# Nanobody substitutions against a molybdopterin synthase sulfur carrier subunit

The target is the sulfur carrier subunit of molybdopterin synthase from Eubacteriales, possibly a single domain of it.

Target sequence: MSGGGCMVTVKIFGVARLRAGTGTFRCDENEVKNIDGLLNRIPNTTRKEAKDLVVLVNGNPAGRHRSLKDGDEVALLAPAGGG

Starting nanobody: QVKLEESGGGLVQAGGSLRLSCAASGRSFGIRIVGWFRQTPGKERELVAAIAIRSDGTHYADSVKGRFTISRDNAKSTVYLQMNSLKPEDTAVYYCAALYSGGDTGYWGPGTQVTVSS

Here is the predicted structure of the unmutated complex.
């Protein structure tokens, strides 16, 4: 069985979007167990930068230990501006 | 604790405008972002617009870019959402939220209804 298993859709906003080079990406739920794992997969983004993001799962604030499941939509908002 | 209260909602015809206000009271220490979200029955809340407190950097959902503007008046601890060129699809309860980095909590207002008739 190949192809995408379960999917988590990630939307990136603000200067974090420009830094990452994309406004969205998808993660395989089986490869990313929680938000902390997701934060390690943001393109061109250091762990320090990723940990500074405000994270929403399905419109609700979420911490790094929040588990992810198929169909979750994650929004990442940059709190420090893109000065 | 911070308390948020939205105002400015109501009934408006398509093509019209509304300005929502989110007034904050209490301690806002540690808040990184204030955002507007909307929700229709049976659906998850979706981000509409957000503003970063320190930089005033803004974020918009693609569906509202060019029509909605988020802004802030620091002296009054108030965040505004100017909604122009309203469409029936914008009909929803609009919520203001104050959000933290890395946290699993946030502060939400009770919501204000926006209804756009054709």

The target site combines a hydrophobic surface (Phe13, Val54, Leu56, Leu77, Pro79) with a stretch of exposed backbone around Leu53 and Ala62, bordered by Leu39, Lys51, Asp52 and Arg64. Numbering is sequential along each chain, without an antibody scheme. All structures and binding effects here are model predictions, and experiments might show otherwise.

Each mutant is built on and compared with the working design, the best so far, which is initially the starting nanobody.

Mutant 1. With L99I, G103L and D104G in CDR3, the nanobody is expected to be a much weaker binder. In the starting design, Leu99 rests against target Val54 and Leu56, while Gly103 and Asp104 meet target Ala62, the former through a backbone hydrogen bond. The mutant cannot be placed reliably on the target, so its contacts offer no explanation.

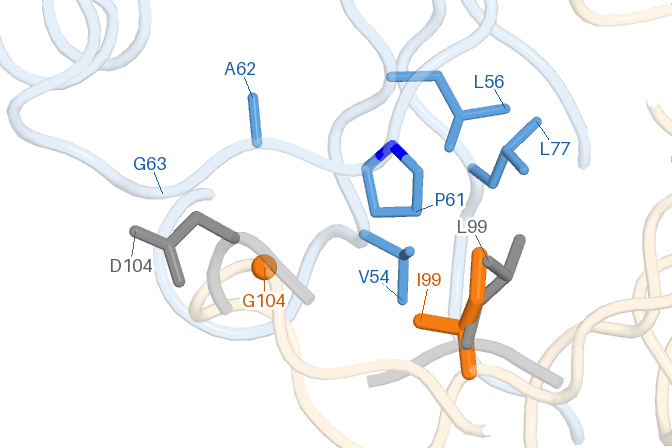
L99I and D104G near target Val54, Leu56 and Ala62, with old side chains in gray, new ones in orange and target residues in blue. Here and below, any dashes link polar atoms that lie close in one sampled model; a bond that most other predictions lack is treated as absent in the text.

Mutant 2. I33M in CDR1 and G103S in CDR3 are together predicted to be helpful. Met33 touches target Val54, Leu77 and Pro79, as isoleucine did, and Ser103 retains the backbone bond to target Ala62. Binder Leu47 replaces Leu99 against target Leu56, and binder His59 loses its hydrogen bond to target Gly14. Flexible methionine may fit the hydrophobic surface better, but neither substitution can be credited alone. Both enter the working design.

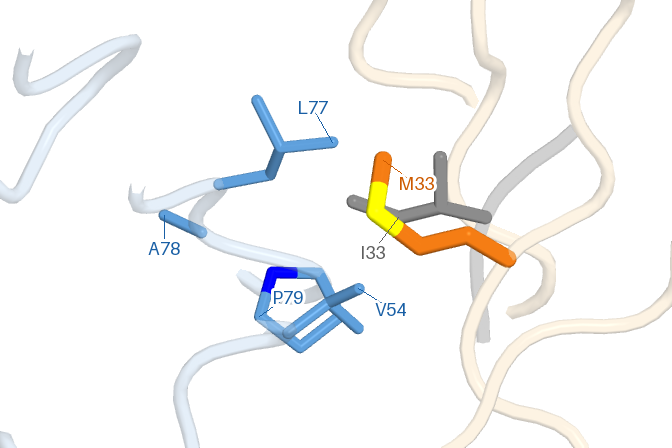
I33M beside target Val54, Leu77 and Pro79.

Mutant 3. H59L in CDR2 is expected to give a stronger binder. Like the histidine, Leu59 lies against target Phe13 and Leu77, and these nonpolar neighbors probably suit leucine better than a polar ring. In the framework, Leu47 also gains contact with target Phe13, and Arg45 hydrogen-bonds to target Asn60. H59L is carried forward.

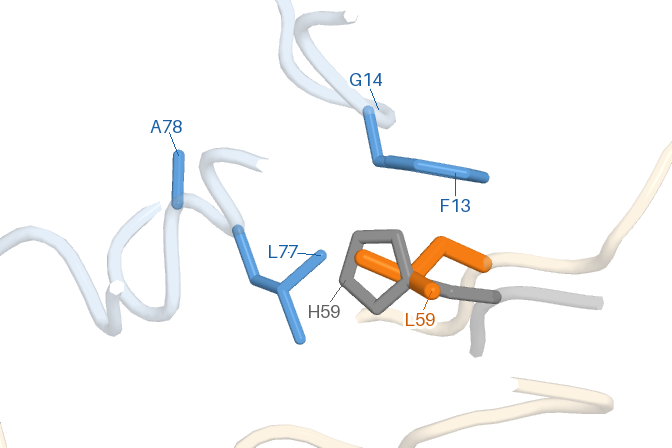
H59L beside target Phe13, Gly14 and Leu77.

Mutant 4. The CDR3 combination L99F, Y100G and D104N is predicted to be very harmful. Leu99 had contacted target Val54, Tyr100 had only grazed it, and Asp104 had rested on target Ala62. No trustworthy complex emerges. A bulky ring next to a flexible glycine might unsettle the loop, though this is conjecture.

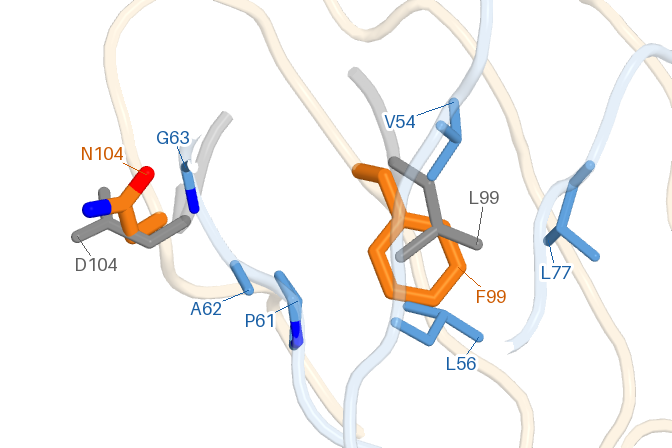
L99F and D104N near target Val54, Pro61 and Ala62.

Mutant 5. Combining M33F, S55N and L99R yields what is expected to be a far weaker binder. Met33 and Leu99 had shared target Val54, and CDR2 Ser55 had hydrogen-bonded to the backbone of target Pro79. The mutant's placement is uncertain. Arginine could be costly against a hydrophobic surface, but the other substitutions may contribute too.

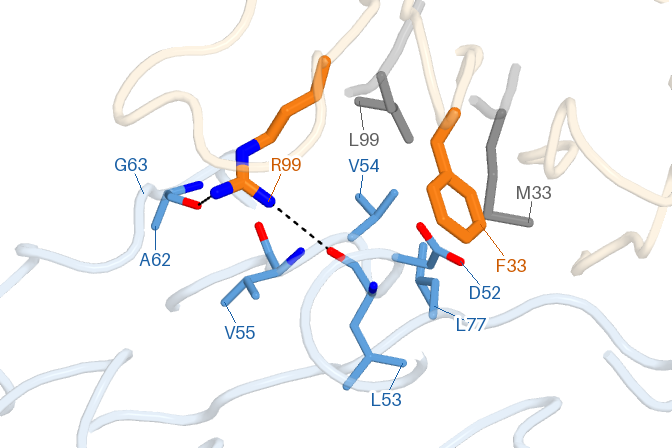
M33F and L99R near target Asp52, Val54 and Leu77.

Mutant 6. R32K in CDR1, with G102S and S103Y in CDR3, is predicted to be harmful. Lys32 preserves arginine's salt bridge to target Asp52 and its contact with Pro79. Positions 102 and 103 keep their backbone bonds to target Leu53 and Ala62, and Ser102 adds another hydrogen bond to the Leu53 backbone. The contacts therefore do not account for the decline.

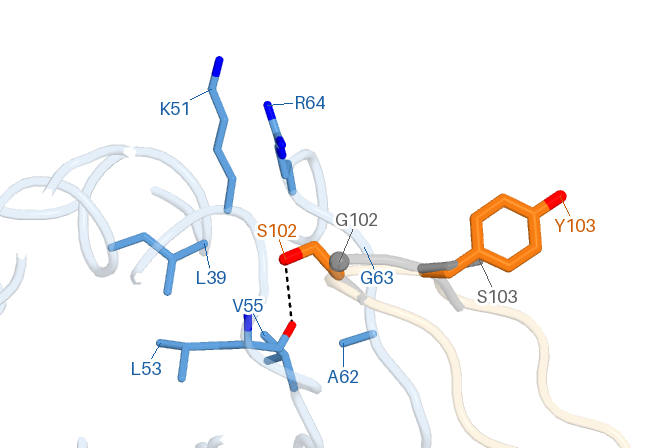
G102S and S103Y near target Lys51, Leu53 and Ala62.

Mutant 7. G102Y and S103M are expected to make a much weaker binder. Tyr102 reaches target Leu39, Lys51 and Arg64, but the backbone bond that glycine made to target Leu53 is gone. Met103 still bonds to target Ala62, while binder Arg32 leaves target Pro79. The large ring may gain its contacts by displacing the loop's backbone, although it is not tested alone.

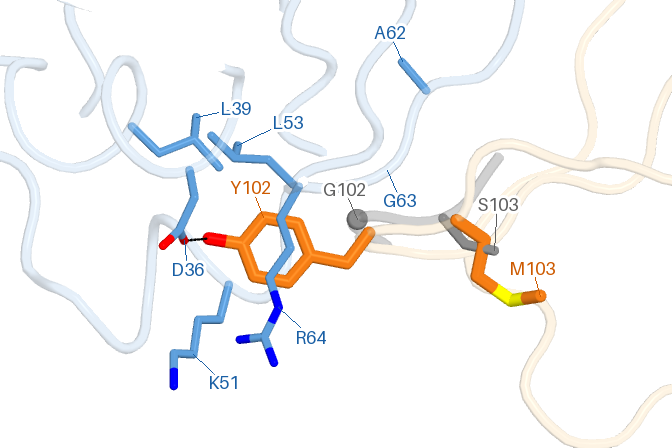
G102Y and S103M near target Leu39, Lys51, Ala62 and Arg64.

Mutant 8. On its own, M33L is predicted to be harmful. Methionine spans target Val54, Leu77 and Pro79, whereas leucine touches only Val54. Both are hydrophobic, so the difference probably lies in shape, with the longer, unbranched chain covering this surface better.

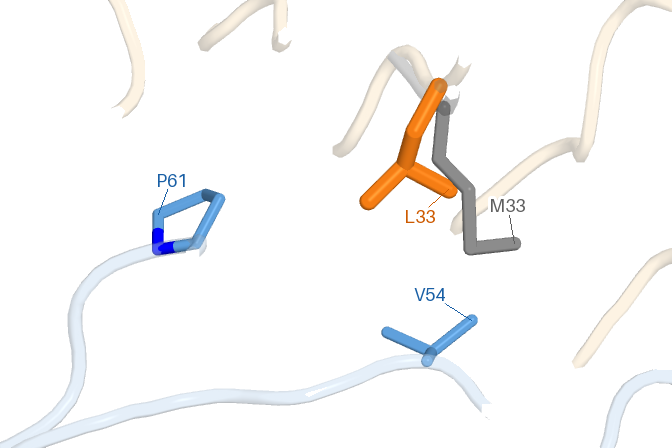
M33L near target Val54 and Pro61, with the earlier binder laid onto the mutant's pose.

Mutant 9. A far weaker binder is expected from R32H, L59W and L99E. They replace the arginine paired with target Asp52, the leucine against target Phe13 and Leu77, and the leucine against target Val54. No dependable binding mode is found. Crowding by tryptophan and burial of the glutamate's charge are both plausible causes.

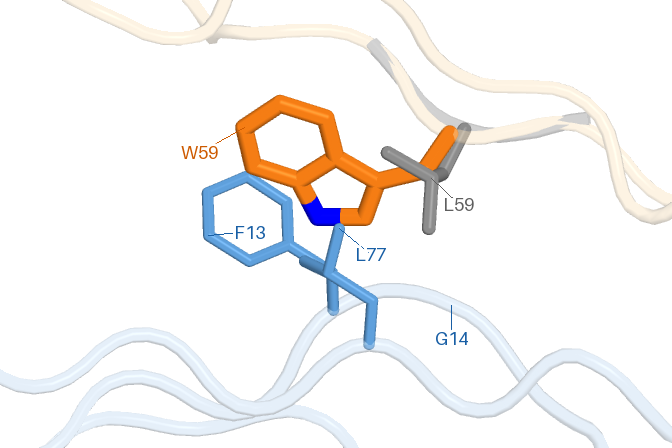
L59W near target Phe13, Gly14 and Leu77, with the mutant laid onto the earlier design's pose.

Mutant 10. R32A, Y100F and G102L are jointly predicted to be helpful. Ala32 gives up the salt bridge to target Asp52 and the contact with Pro79, while Phe100, like tyrosine, only brushes target Val54. Leu102 nestles against target Leu39, Lys51 and Arg64, whose long side chains offer nonpolar surface despite their charged tips. Unlike Tyr102, it also keeps the backbone bond to target Leu53.

Elsewhere, binder Ser55 bonds to the backbone of target Ala80, and binder Leu59 reaches target Gly14. Leu102 is the likeliest source of the gain, but its effect is not isolated. All three substitutions join the working design.

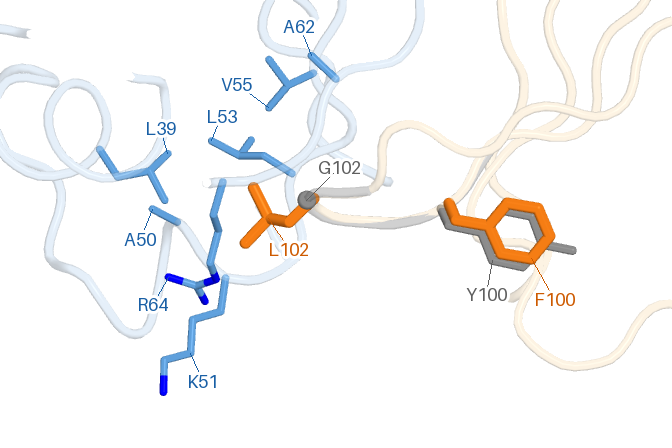
G102L and Y100F near target Leu39, Lys51, Leu53 and Arg64.

Mutant 11. With L99Q, L102D and S103T, the prediction is for a much weaker binder. Polar groups replace the leucines that met target Val54 and the Leu39 patch, and threonine adds a branch beside the backbone bond to target Ala62. The complex is too uncertain to interpret. Nearby target Lys51 and Arg64 do not appear enough to rescue this aspartate-bearing mutant.

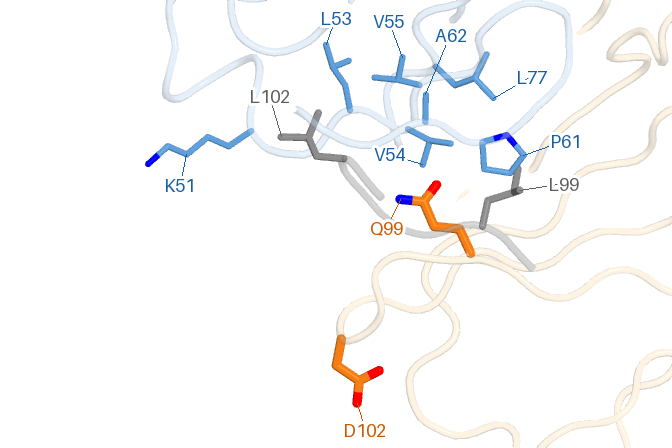
L102D and L99Q near target Lys51, Leu53 and Val54, with the mutant laid onto the earlier design's pose.

Mutant 12. The single substitution L99P is predicted to be very harmful. Leucine had lain against target Val54, and with proline the nanobody has no reliable placement. Proline removes a backbone NH and restricts the chain, so it may distort the base of CDR3 as well as losing leucine's reach.

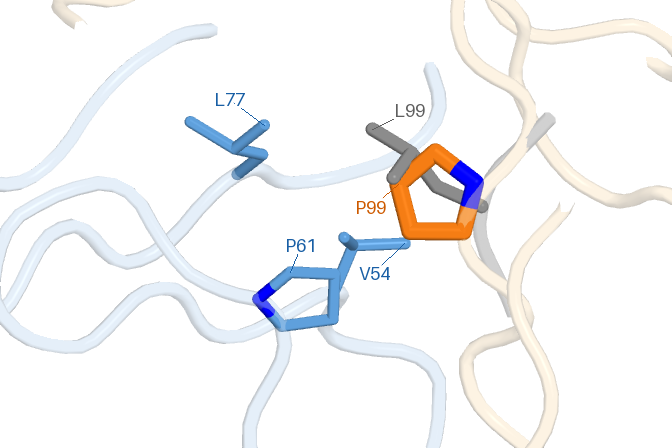
L99P near target Val54, Pro61 and Leu77, with the mutant laid onto the earlier design's pose.

Mutant 13. L59P, F100M and S103T give a nanobody expected to be a weaker binder. Pro59 retains target Phe13 but loses Gly14 and Leu77, and binder Ser55 no longer bonds to target Ala80. Met100 stays marginal at target Val54, and Thr103 keeps the bond to target Ala62. Poorer coverage by CDR2 is a reasonable, though unisolated, explanation.

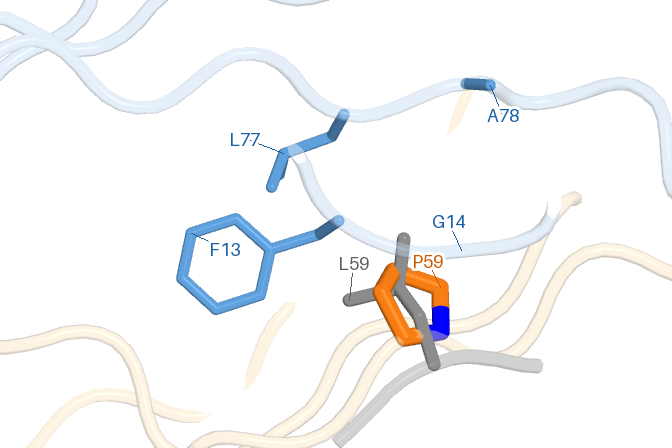
L59P beside target Phe13, Gly14 and Leu77.

Mutant 14. The pair A32M and S103T is predicted to be harmful. Met32 makes fuller contact than alanine, reaching target Asp52 and Val54, and Thr103 preserves the bond to target Ala62. However, binder Ser101 loses its hydrogen bond to the backbone of target Asp52, and binder Leu59 leaves target Gly14. Either new side chain could be nudging the interface out of alignment.

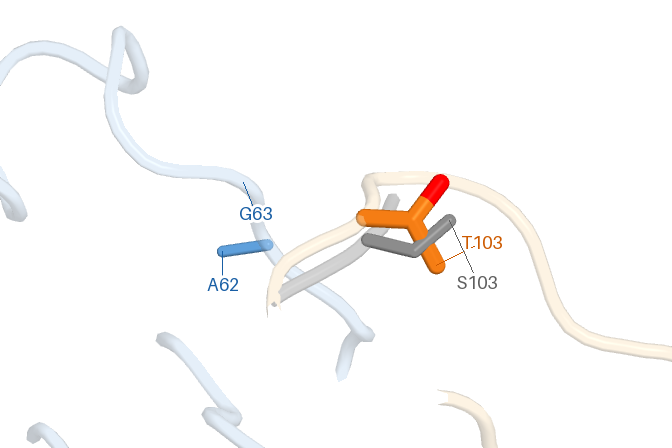
S103T beside target Ala62 and Gly63.

Mutant 15. G57I and L59D in CDR2, together with S103Q, are expected to produce a weaker binder. Ile57, like glycine, scarcely meets target Ala80, and Gln103 keeps the bond to target Ala62. Asp59 stays against target Phe13 and hydrogen-bonds to the Gly14 backbone, but loses Leu77. Binder Ala32 gains target Pro79, while Ser55 loses its bond to target Ala80. A charge at 59 may cost more than its hydrogen bond returns.

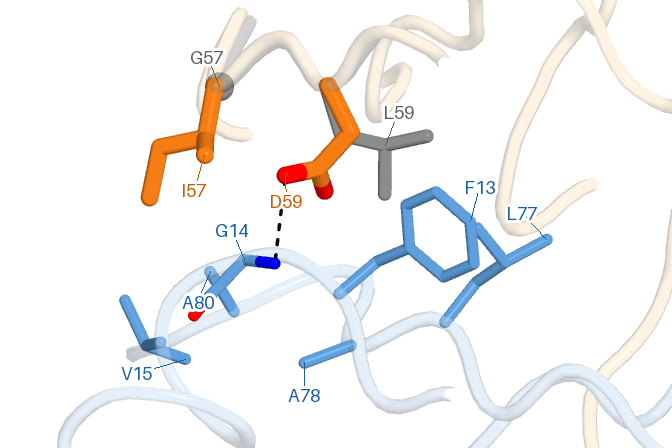
L59D and G57I near target Phe13, Gly14, Leu77 and Ala80.

Mutant 16. Taken together, A32K, S55A and F100H are predicted to be harmful. Lys32 restores the salt bridge to target Asp52, Ala55 touches target Ala80 without serine's hydrogen bond, and His100 remains peripheral. Binder Ser101 switches its bond from the backbone of target Asp52 to that of Lys51, and Leu59 loses target Gly14. Binder Asp62 pairs with target Lys11, and Leu47 reaches target Leu56. The added salt bridges apparently do not compensate for the other changes.

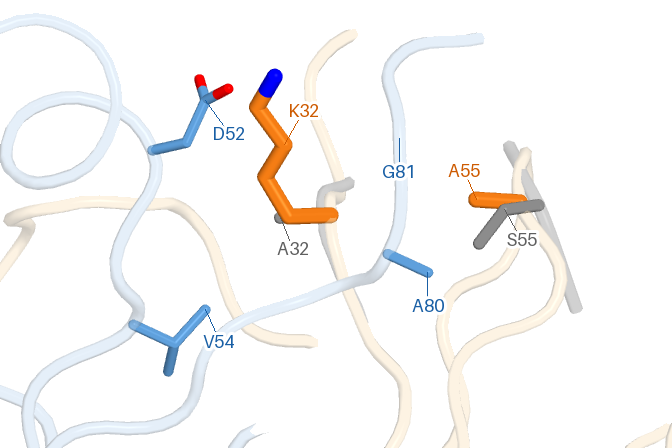
S55A and A32K near target Asp52, Val54 and Ala80.

Mutant 17. L59I, L99P and S101T are expected to leave a far weaker binder. The original residues served target Phe13 and Leu77, Val54, and Asp52, respectively, and no credible complex is obtained without them. L99P had a similar effect alone, so little can be learned about the other two substitutions.

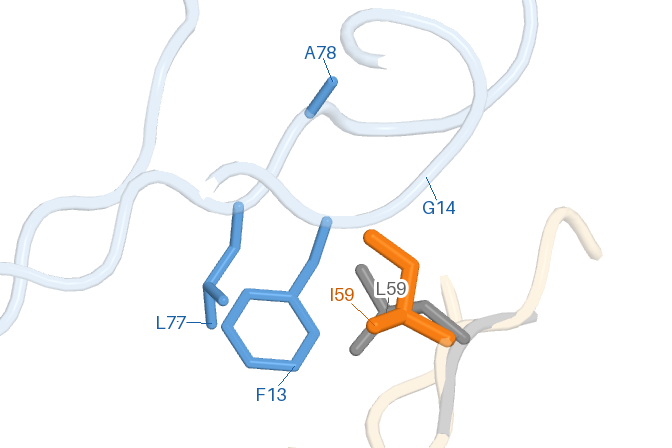
L59I near target Phe13, Gly14 and Leu77, with the mutant laid onto the earlier design's pose.

The best design overall is mutant 10, which carries R32A, I33M, H59L, Y100F, G102L and G103S. It is expected to be a much stronger binder than the starting nanobody, and its interface is modelled with confidence.

Final sequence: QVKLEESGGGLVQAGGSLRLSCAASGRSFGIAMVGWFRQTPGKERELVAAIAIRSDGTLYADSVKGRFTISRDNAKSTVYLQMNSLKPEDTAVYYCAALFSLSDTGYWGPGTQVTVSS

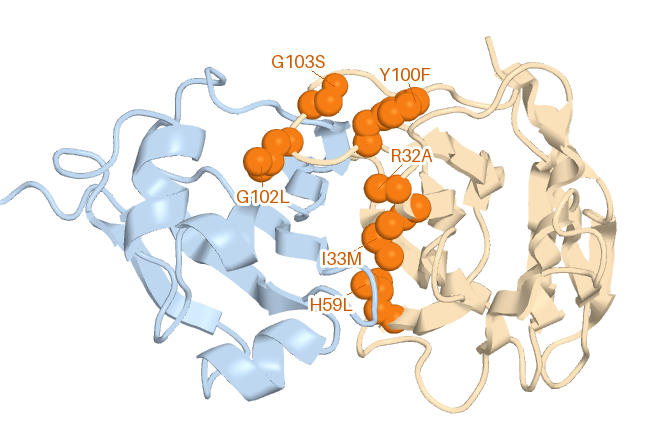
The whole final complex, with the target in pale blue, the binder in pale orange and the side chains that differ from the start as orange spheres.

The predictions favor well-fitted aliphatic side chains on this target's hydrophobic surface. Binder position 33 prefers methionine to leucine across target Val54, Leu77 and Pro79, and position 59 prefers leucine to histidine against target Phe13 and Leu77. Leu99, on target Val54, is best retained: every mutant that replaces it fares much worse, though only proline is tested alone. Framework Phe37, Leu47 and Trp108 extend the contact to target Leu56, Phe13 and Pro61, respectively, and binder Asp62 pairs with target Arg17, but none of these is varied.

The predictions also favor keeping the hydrogen bonds from binder positions 55, 101, 102 and 103 to the backbone of target Ala80, Asp52, Leu53 and Ala62, respectively. The best design uses serines at 55, 101 and 103, and a leucine at 102 that reaches target Leu39, Lys51 and Arg64 without sacrificing its backbone bond. Alanine suffices at 32, so a salt bridge to target Asp52 appears dispensable. Proline at 99 is the clearest thing to avoid. On evidence from combined substitutions, charges or large rings at 59, 99 and 102 are also disfavored.